Target, a bacterial stress responsive A/B barrel domain: MIRHMLLVRWKPEFPEAQRQDWLDKVRALPEKIETIRSLSVGADVLDGQRSWDHGLVADFDSLDDVRAYAVHPDHLPLIAISGPNTEAMASVDFTI

Starting antibody Fv: VH: QVQLVQSGAEVKKPGSSVKVSCKASGGSFRDTTIHWVRQAPGQGLEWMGIIFISTGFTYYNQRFKGRVTITADESTSTAYMELSSLRSEDTAVYYCARPGESPALKLTLAVWGQGTLVTVSS VL: DIVMTQTPLSLSVTPGQPASISCRSSQSLRNYFGFKLLHWYLQKPGQSPQLLIYEVSNRASGVPDRFSGSGSGTDFTLKISRVEAEDVGVYYCMQSLLVRYTFGQGTKLEIK

Modelled complex:
């Protein structure tokens, strides 16, 4: 099983309402993408020196399922929103 | 097999609009994207925009800023590109294109329409 | 926007000789999922573009093995081991890292 983790830092000018809309759509992805075993996404609550704005954790049965997720037609539009509006992103994918 | 067939050549006056159609056959229309790419005479390829058929999500090249509208009709398996406020610089061949069916080809333009010449002249 | 720069913009090759085309991107084309999103297209005279190489080095169906692609990061190369008359046309590299795709300027290949 593969765990996908993502950290997001938004550009300051990206409005809160649009950040929330993006989160709502990400949270709905398991309903549309059967290969997602689990997904959690949420805003940071610590607001520490090394904190990011949002975190995502998703689990998949295999690396092939992660690759299919990466190009899924319900996922790609969300990348189109986040790509130009994020200041930074970080991710790691590991075996569990 | 997947094919894309486009509408015929058009001659337009400056200031008008053109709407080019792209009819898909083979493969799943709902599960694909349709891209539009243009090529002015003697020039290279310029990506114009994309539609995700299943969601209706569109994304446009900012160079066209509001002049391009991409739509689709699932009942006819047809995508459309409308370019407004035409200028002579918009004279070009307009292509529709889509990815291949396999996961390895999802982020490519594996299938192309035959192209539609749009000539803008006074 | 990701800028794709091809060199040369034109080359003339004696049949049977090799050809090499370079493509440089303004940023890395590896996405967050490990895909290397650089592709090559050939537009033969009077035709639509056709996919030649995808993800740097994979030949599309029906493409002869004299075509090969290589590269990483921002620097990519298309090679033709022995140019044939049917290879004439304009070669384009394309990136698909973001939803907004961009092409190189094109490289016109002619036979001497």
């Amino acid at each position: 099983m593969i765990r996908h983790m993502l950290l997001v830092r938004w550009k300051p000018e990206f409005p809160e309402a649009q950040r929330q809309d993006w989160l709502d759509k990400v949270r709905a992805l398991p309903e549309k993408i059967e290969t997602i075993r689990s997904l959690s996404v949420g805003a940071d609550v610590l607001d520490g020196q090394r904190s990011w704005d949002h975190g995502l954790v998703a689990d998949f049965d295999s690396l092939d399922d992660v690759r299919a997720y990466a190009v899924h037609p319900d996922h790609l539009p969300l990348i189109a929103i986040s790509g130009p509006n994020t200041e930074a992103m970080a991710s790691v994918d590991f075996t569990i | 097999q997947v094919q894309l067939v486009q509408s015929g050549a058009e001659v337009k006056k400056p200031g008008s609009s053109v709407k080019v159609s792209c009819k898909a056959s083979g493969g799943s229309f709902r599960d694909t994207t349709i891209h539009w790419v243009r090529q002015a005479p003697g020039q290279g390829l310029e990506w114009m925009g994309i539609i995700f058929i299943s969601t209706g999500f569109t994304y446009y090249n900012q160079r066209f800023k509001g002049r391009v509208t991409i739509t689709a009709d699932e009942s006819t398996s047809t995508a459309y590109m409308e370019l407004s406020s035409l200028r002579s610089e918009d004279t070009a061949v307009y292509y529709c294109a889509r990815p291949g069916e396999s996961p390895a080809l999802k982020l490519t333009l594996a299938v192309w329409g035959q192209g539609t010449l749009v000539t803008v002249s006074s | 926007d990701i800028v794709m720069t091809q060199t040369p913009l034109s080359l003339s090759v004696t049949p049977g000789q090799p050809a090499s085309i370079s493509c440089r991107s303004s940023q890395s084309l590896r996405n967050y999922f490990g895909f290397k999103l650089l592709h090559w297209y050939l537009q033969k005279p009077g035709q639509s573009p056709q996919l030649l190489i995808y993800e740097v080095s994979n030949r599309a169906s029906g493409v002869p093995d004299r075509f090969s692609g290589s590269g990483s990061g921002t620097d990519f190369t298309l090679k033709i081991s022995r140019v044939e008359a049917e290879d004439v046309g304009v070669y384009y590299c394309m990136q698909s890292l973001l939803v907004r795709y961009t092409f190189g300027q094109g490289t016109k290949l002619e036979i001497k």

The site is mostly a helical stretch of the target running from V66 to P84, with strand residues such as H4 and M89 alongside. Much of it is nonpolar, including A70, V71, L76, P77 and A80. Below, antibody residues carry a VH or VL label and unlabelled residues belong to the target. Numbering is sequential along each chain rather than by an antibody scheme.

All structures and all effects on binding here are computed, not measured. Each variant is built on the best design so far, the current lead, which is initially the starting Fv.

The first variant combines VH L107P and VL F35I. VH L107, in CDR-H3, rests against V71 and L76, while VL F35, in CDR-L1, lies on R67 and V71. Compared with the current lead, its predicted binding is far worse. No reliable bound structure emerges, so there are no new contacts to inspect. Proline may distort the loop and isoleucine may cover less surface than the ring, but the two effects cannot be separated.

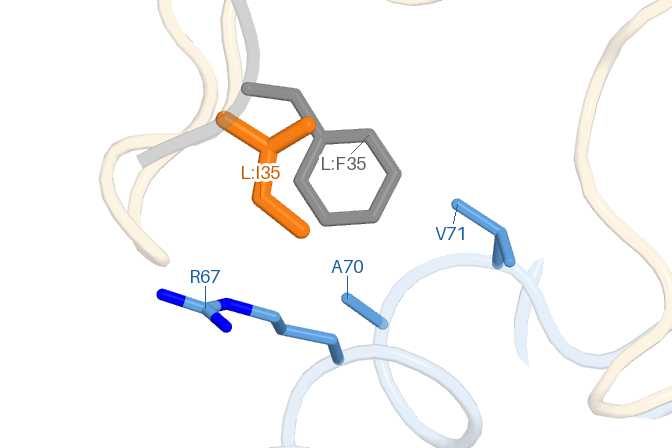
VL F35I with target R67, A70 and V71, showing the old side chain in gray, the new one in orange and target residues in blue. Throughout, dashed lines are the polar contacts of just the one model drawn; the text goes by what most predictions agree on, which may be fewer bonds.

VH F52E is paired with VL F33L. VH F52, in CDR-H2, covers P73, L76 and P77, and VL F33, in CDR-L1, sits among H4, V66, Y69, A70 and H75. Of the two designs, the better predicted binder is the current lead. The variant's placement is uncertain. A charge against nonpolar side chains could be costly, as could a smaller residue in a pocket lined with rings.

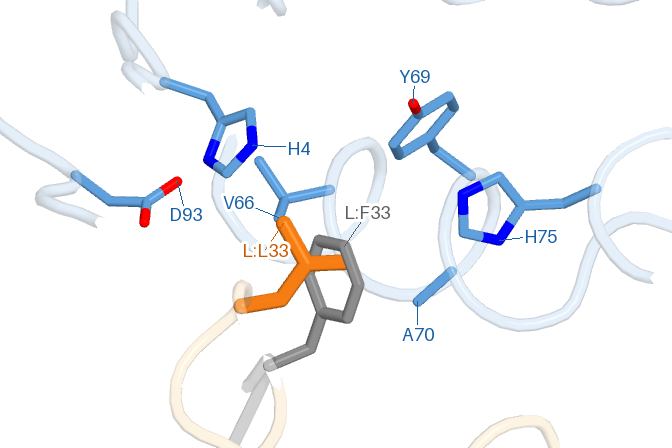
VL F33L with target H4, V66, Y69, A70 and H75.

VH P103I replaces a CDR-H3 proline that only grazes V71. Its modelled effect is to improve binding, and the variant becomes the current lead. The isoleucine lies against R67 and A68, probably because its branched side chain reaches helix surface that the compact proline cannot. Although arginine is charged at its tip, its hydrocarbon stem makes a good partner for a nonpolar residue.

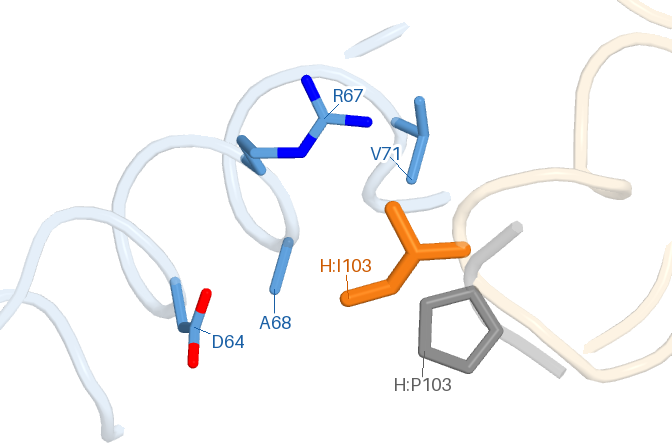
VH P103I with target D64, R67, A68 and V71.

VL F35L and VL L98F change the ring over R67 and V71 and a CDR-L3 leucine that touches I79. Given these substitutions, expected binding is about the same, and neither is kept. VL L35 only brushes V71, while VL F98 meets G83. Elsewhere, VH Y59 picks up A80 and VL V99 picks up L76, so gains and losses may be cancelling.

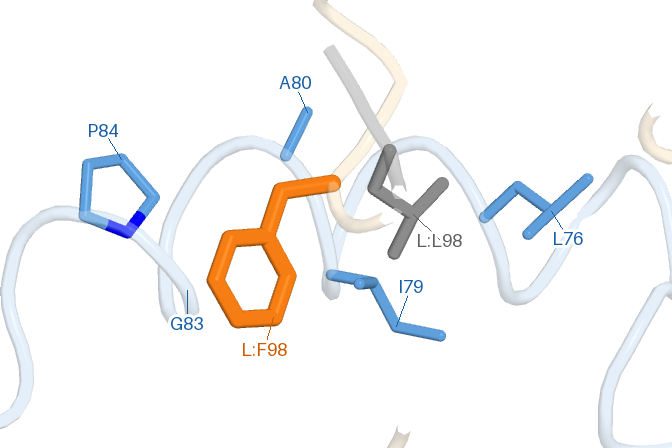
VL L98F with target L76, I79, A80, G83 and P84.

VL L98H changes only the leucine next to I79. It has essentially no effect on predicted binding, so the current lead stays. The histidine finds no consistent partner on the target, which suggests that the I79 contact is worth little.

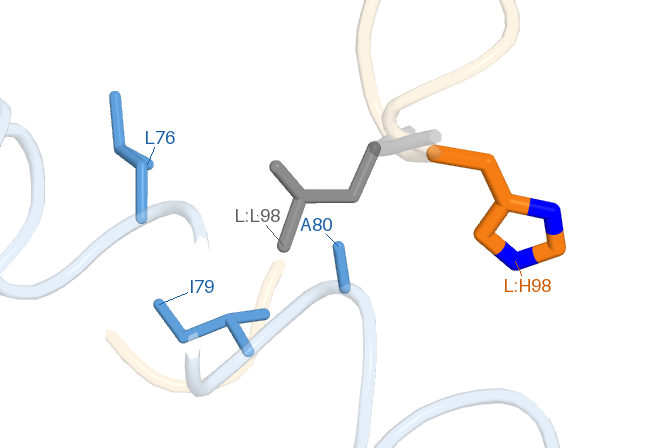
VL L98H with target L76, I79 and A80.

VH K106Y replaces a CDR-H3 lysine lying against V71, and the accompanying VL F33M replaces the ring in the pocket around Y69 and H75. Set against the current lead, this variant is predicted to bind far worse. It cannot be placed on the target with confidence. Flexible methionine may fill the pocket poorly, tyrosine may be too bulky beside V71, or both.

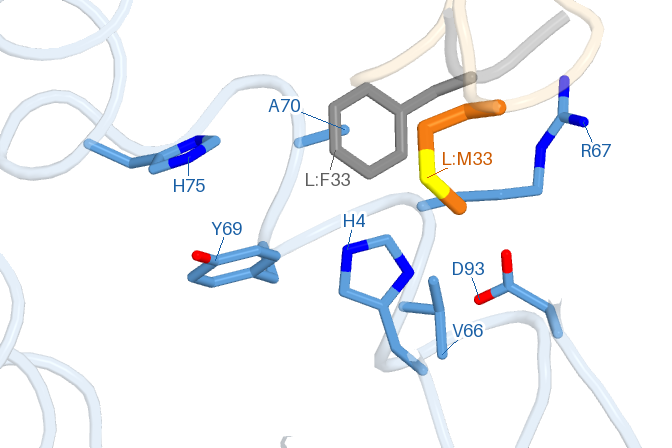
VL F33M with target H4, V66, Y69, A70 and H75.

VH K106G and VL F33Y alter the same two residues, the lysine on V71 and the pocket phenylalanine. Between this variant and the current lead, the prediction favors the lead by a wide margin. The glycine makes no lasting contact, and VH F52 loses P73. VL Y33 gives up V66 but keeps the other four pocket contacts and forms a hydrogen bond to H75. Glycine may loosen CDR-H3 as well as uncovering V71, though this pair alone cannot assign the blame.

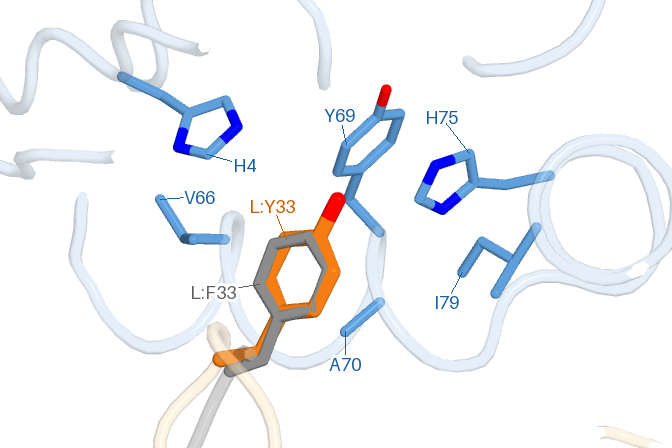
VL F33Y with target H4, V66, Y69, A70, H75 and I79.

VH I103Y puts an aromatic ring where isoleucine meets R67 and A68. What this does to computed binding is reduce it. The tyrosine touches A68 and V71 but not R67, and VH F52 again loses P73. A plausible reading is that the long, flat ring fits this part of the helix less well and shifts the antibody.

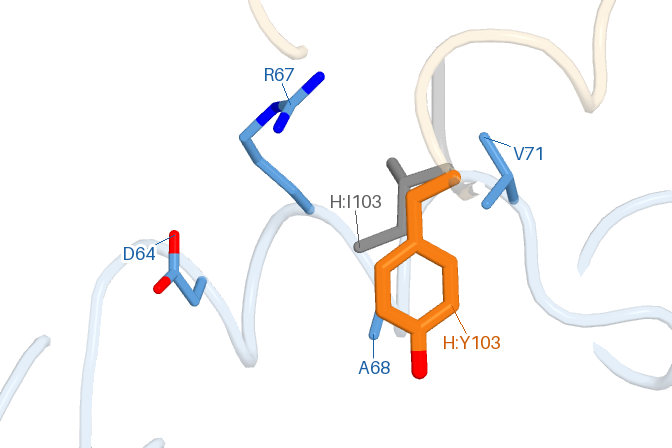
VH I103Y with target D64, R67, A68 and V71.

VH R30K changes a CDR-H1 residue with no regular contact to the target. With this substitution, binding is expected to be about unaltered, and it is not carried forward. Lysine makes no steady contact either, as one might expect of a swap that preserves charge away from the interface.

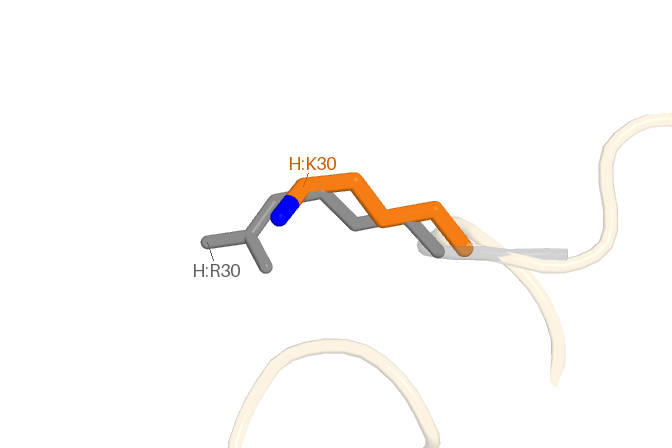
VH R30K, with no target residue close enough to be drawn.

VL F33Q, on its own, replaces the ring surrounded by H4, V66, Y69, A70 and H75. It greatly weakens predicted binding and leaves no dependable model of the complex. Here the loss can be assigned to one position. A polar amide probably cannot replace the broad nonpolar face of phenylalanine, and it is costly to remove from water.

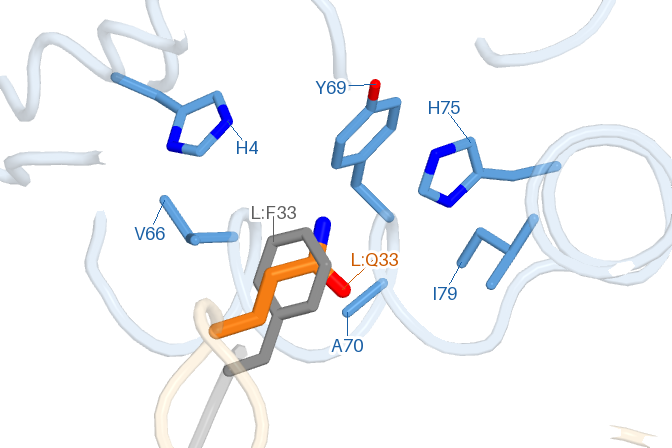
VL F33Q with target H4, V66, Y69, A70, H75 and I79.

VL F33Y is now combined with VL L98E, changing the pocket ring and the leucine on I79. Measured against the current lead only in the model, binding is judged roughly equivalent, and the lead is retained. The tyrosine contacts H4, Y69, A70 and H75, while the glutamate has no stable partner. The pocket thus appears to accept either ring, which points to VH K106G as the likelier cause of the earlier loss with VL F33Y.

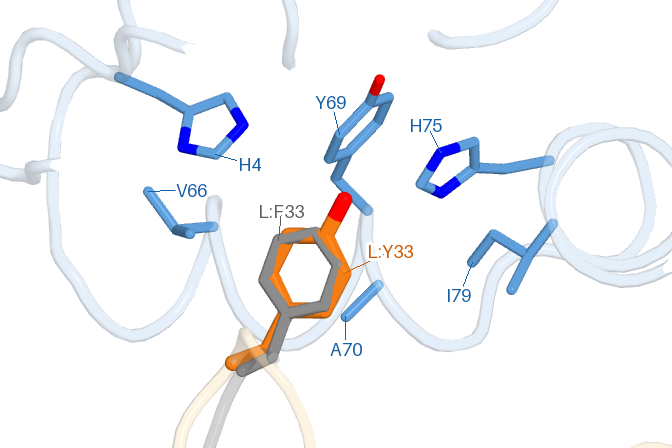
VL F33Y with target H4, V66, Y69, A70, H75 and I79.

VH F52K and VH I103Q replace the ring on P73, L76 and P77 and the isoleucine on R67 and A68. Of the two designs, the current lead is by far the better predicted binder. The variant has no convincing bound arrangement. Both substitutions put polar groups where nonpolar side chains met the target, so either could contribute.

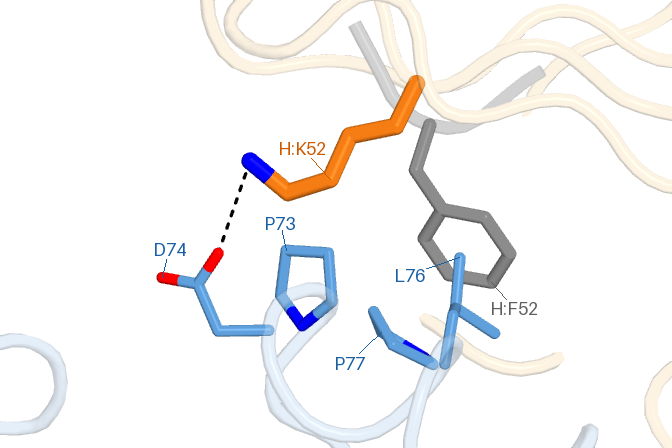
VH F52K with target P73, D74, L76 and P77.

VH K106V and VL F35W change two neighbors of V71, the second of which also touches R67. Their modelled effect is a large reduction in binding. Yet valine still meets V71, tryptophan still meets R67 and V71, and VL Y32 gains H4. The contacts do not explain this result.

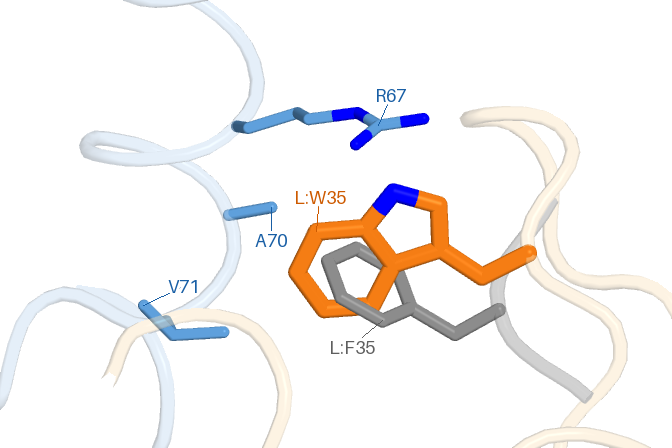
VL F35W with target R67, A70 and V71.

VL F35V puts a small branched residue in place of the ring on R67 and V71. Given this substitution, expected binding is diminished. Valine only skims R67, and nearby VL F33 loses H4, Y69 and H75. VL position 35 may therefore help seat its neighbor in the pocket. Leucine was tolerated there alongside VL L98F, so sufficient reach may matter more than aromaticity.

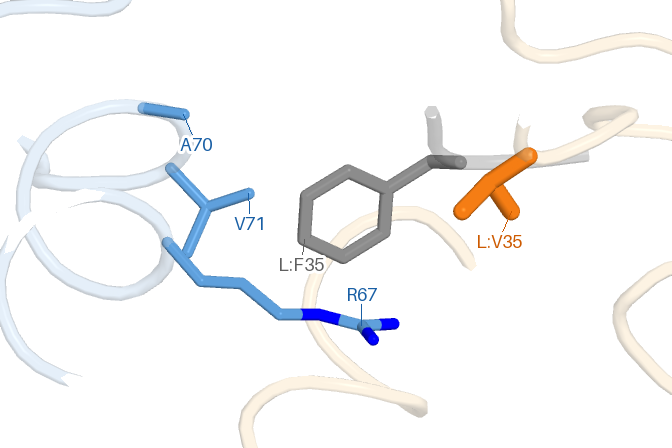
VL F35V with target R67, A70 and V71.

VH F52W enlarges the ring that covers P73, L76 and P77. It weakens predicted binding. Tryptophan holds on to L76 and P77 but not P73, and VH F57, in the same loop, loses A80. The larger ring may disturb how CDR-H2 lies along the helix.

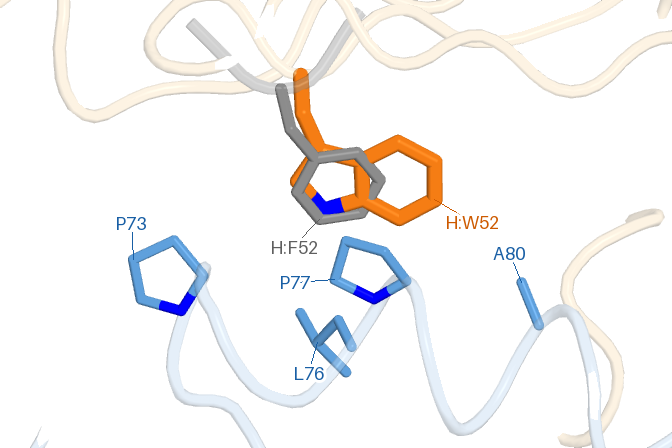
VH F52W with target P73, L76, P77 and A80.

VL Y32I replaces a CDR-L1 tyrosine that leans on the strand residue M89. Compared with the current lead, its computed binding is better, and it takes over as lead. The isoleucine makes light contact with L6, M89 and S91, and VL F35 gains A70. Since the new residue's own contacts are faint, the benefit may come from a smaller side chain letting the loop settle closer.

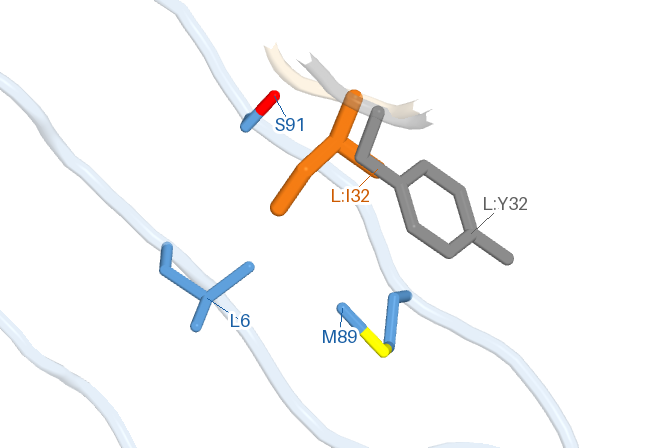
VL Y32I with target L6, M89 and S91.

VH T55S comes together with VL R100P. The threonine, in CDR-H2, just reaches D74, and the arginine, in CDR-L3, has no persistent target contact. The better predicted binder of the two designs is the variant, so both substitutions are kept. The serine lightly touches P77, and the proline has no steady contact either. These contacts do not account for the gain. A change in loop shape is possible, but neither substitution can be credited alone.

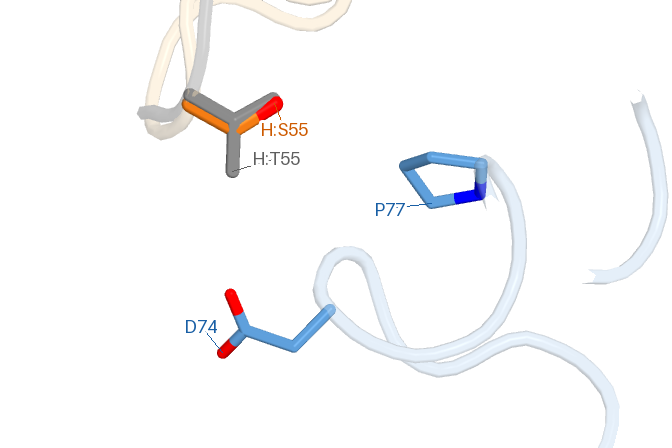
VH T55S with target D74 and P77.

The best design overall carries VH T55S, VH P103I, VL Y32I and VL R100P. It is predicted to bind far better than the starting Fv, and its interface is modelled with confidence.

Final sequence: VH: QVQLVQSGAEVKKPGSSVKVSCKASGGSFRDTTIHWVRQAPGQGLEWMGIIFISSGFTYYNQRFKGRVTITADESTSTAYMELSSLRSEDTAVYYCARPGESIALKLTLAVWGQGTLVTVSS VL: DIVMTQTPLSLSVTPGQPASISCRSSQSLRNIFGFKLLHWYLQKPGQSPQLLIYEVSNRASGVPDRFSGSGSGTDFTLKISRVEAEDVGVYYCMQSLLVPYTFGQGTKLEIK

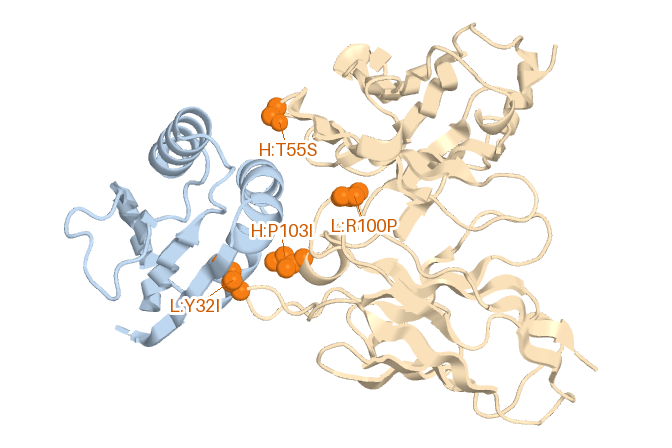
The whole final complex, with the target in pale blue, the antibody in pale orange and the side chains that differ from the start as orange spheres.

For this target, the predictions favor closely fitted, mostly nonpolar contact along the helical surface. VL position 33 wants an aromatic ring in the pocket formed by H4, V66, Y69, A70 and H75, with phenylalanine retained and tyrosine apparently acceptable. Beside it, VL F35 covers R67, A70 and V71, and isoleucine is preferred to tyrosine at VL position 32, next to L6.

In CDR-H3, isoleucine is favored over proline or tyrosine at VH position 103, where it ends up against R67, A68 and V71. VH K106 on V71 and VH L107 on V71 and L76 are best kept, since every variant altering either is predicted to be far worse, although each also carries a second substitution. In CDR-H2, VH F52 covers L76 and P77, and VH F57 covers P77, A80 and I81. VL V99 also meets A80, while VL position 98 and VH position 30 look tolerant of the changes tried.

The predictions argue against polar or charged replacements for the main nonpolar contacts, against shrinking VL F35 to valine, and against extra bulk for its own sake, such as tryptophan at VH position 52 or tyrosine at VH position 103.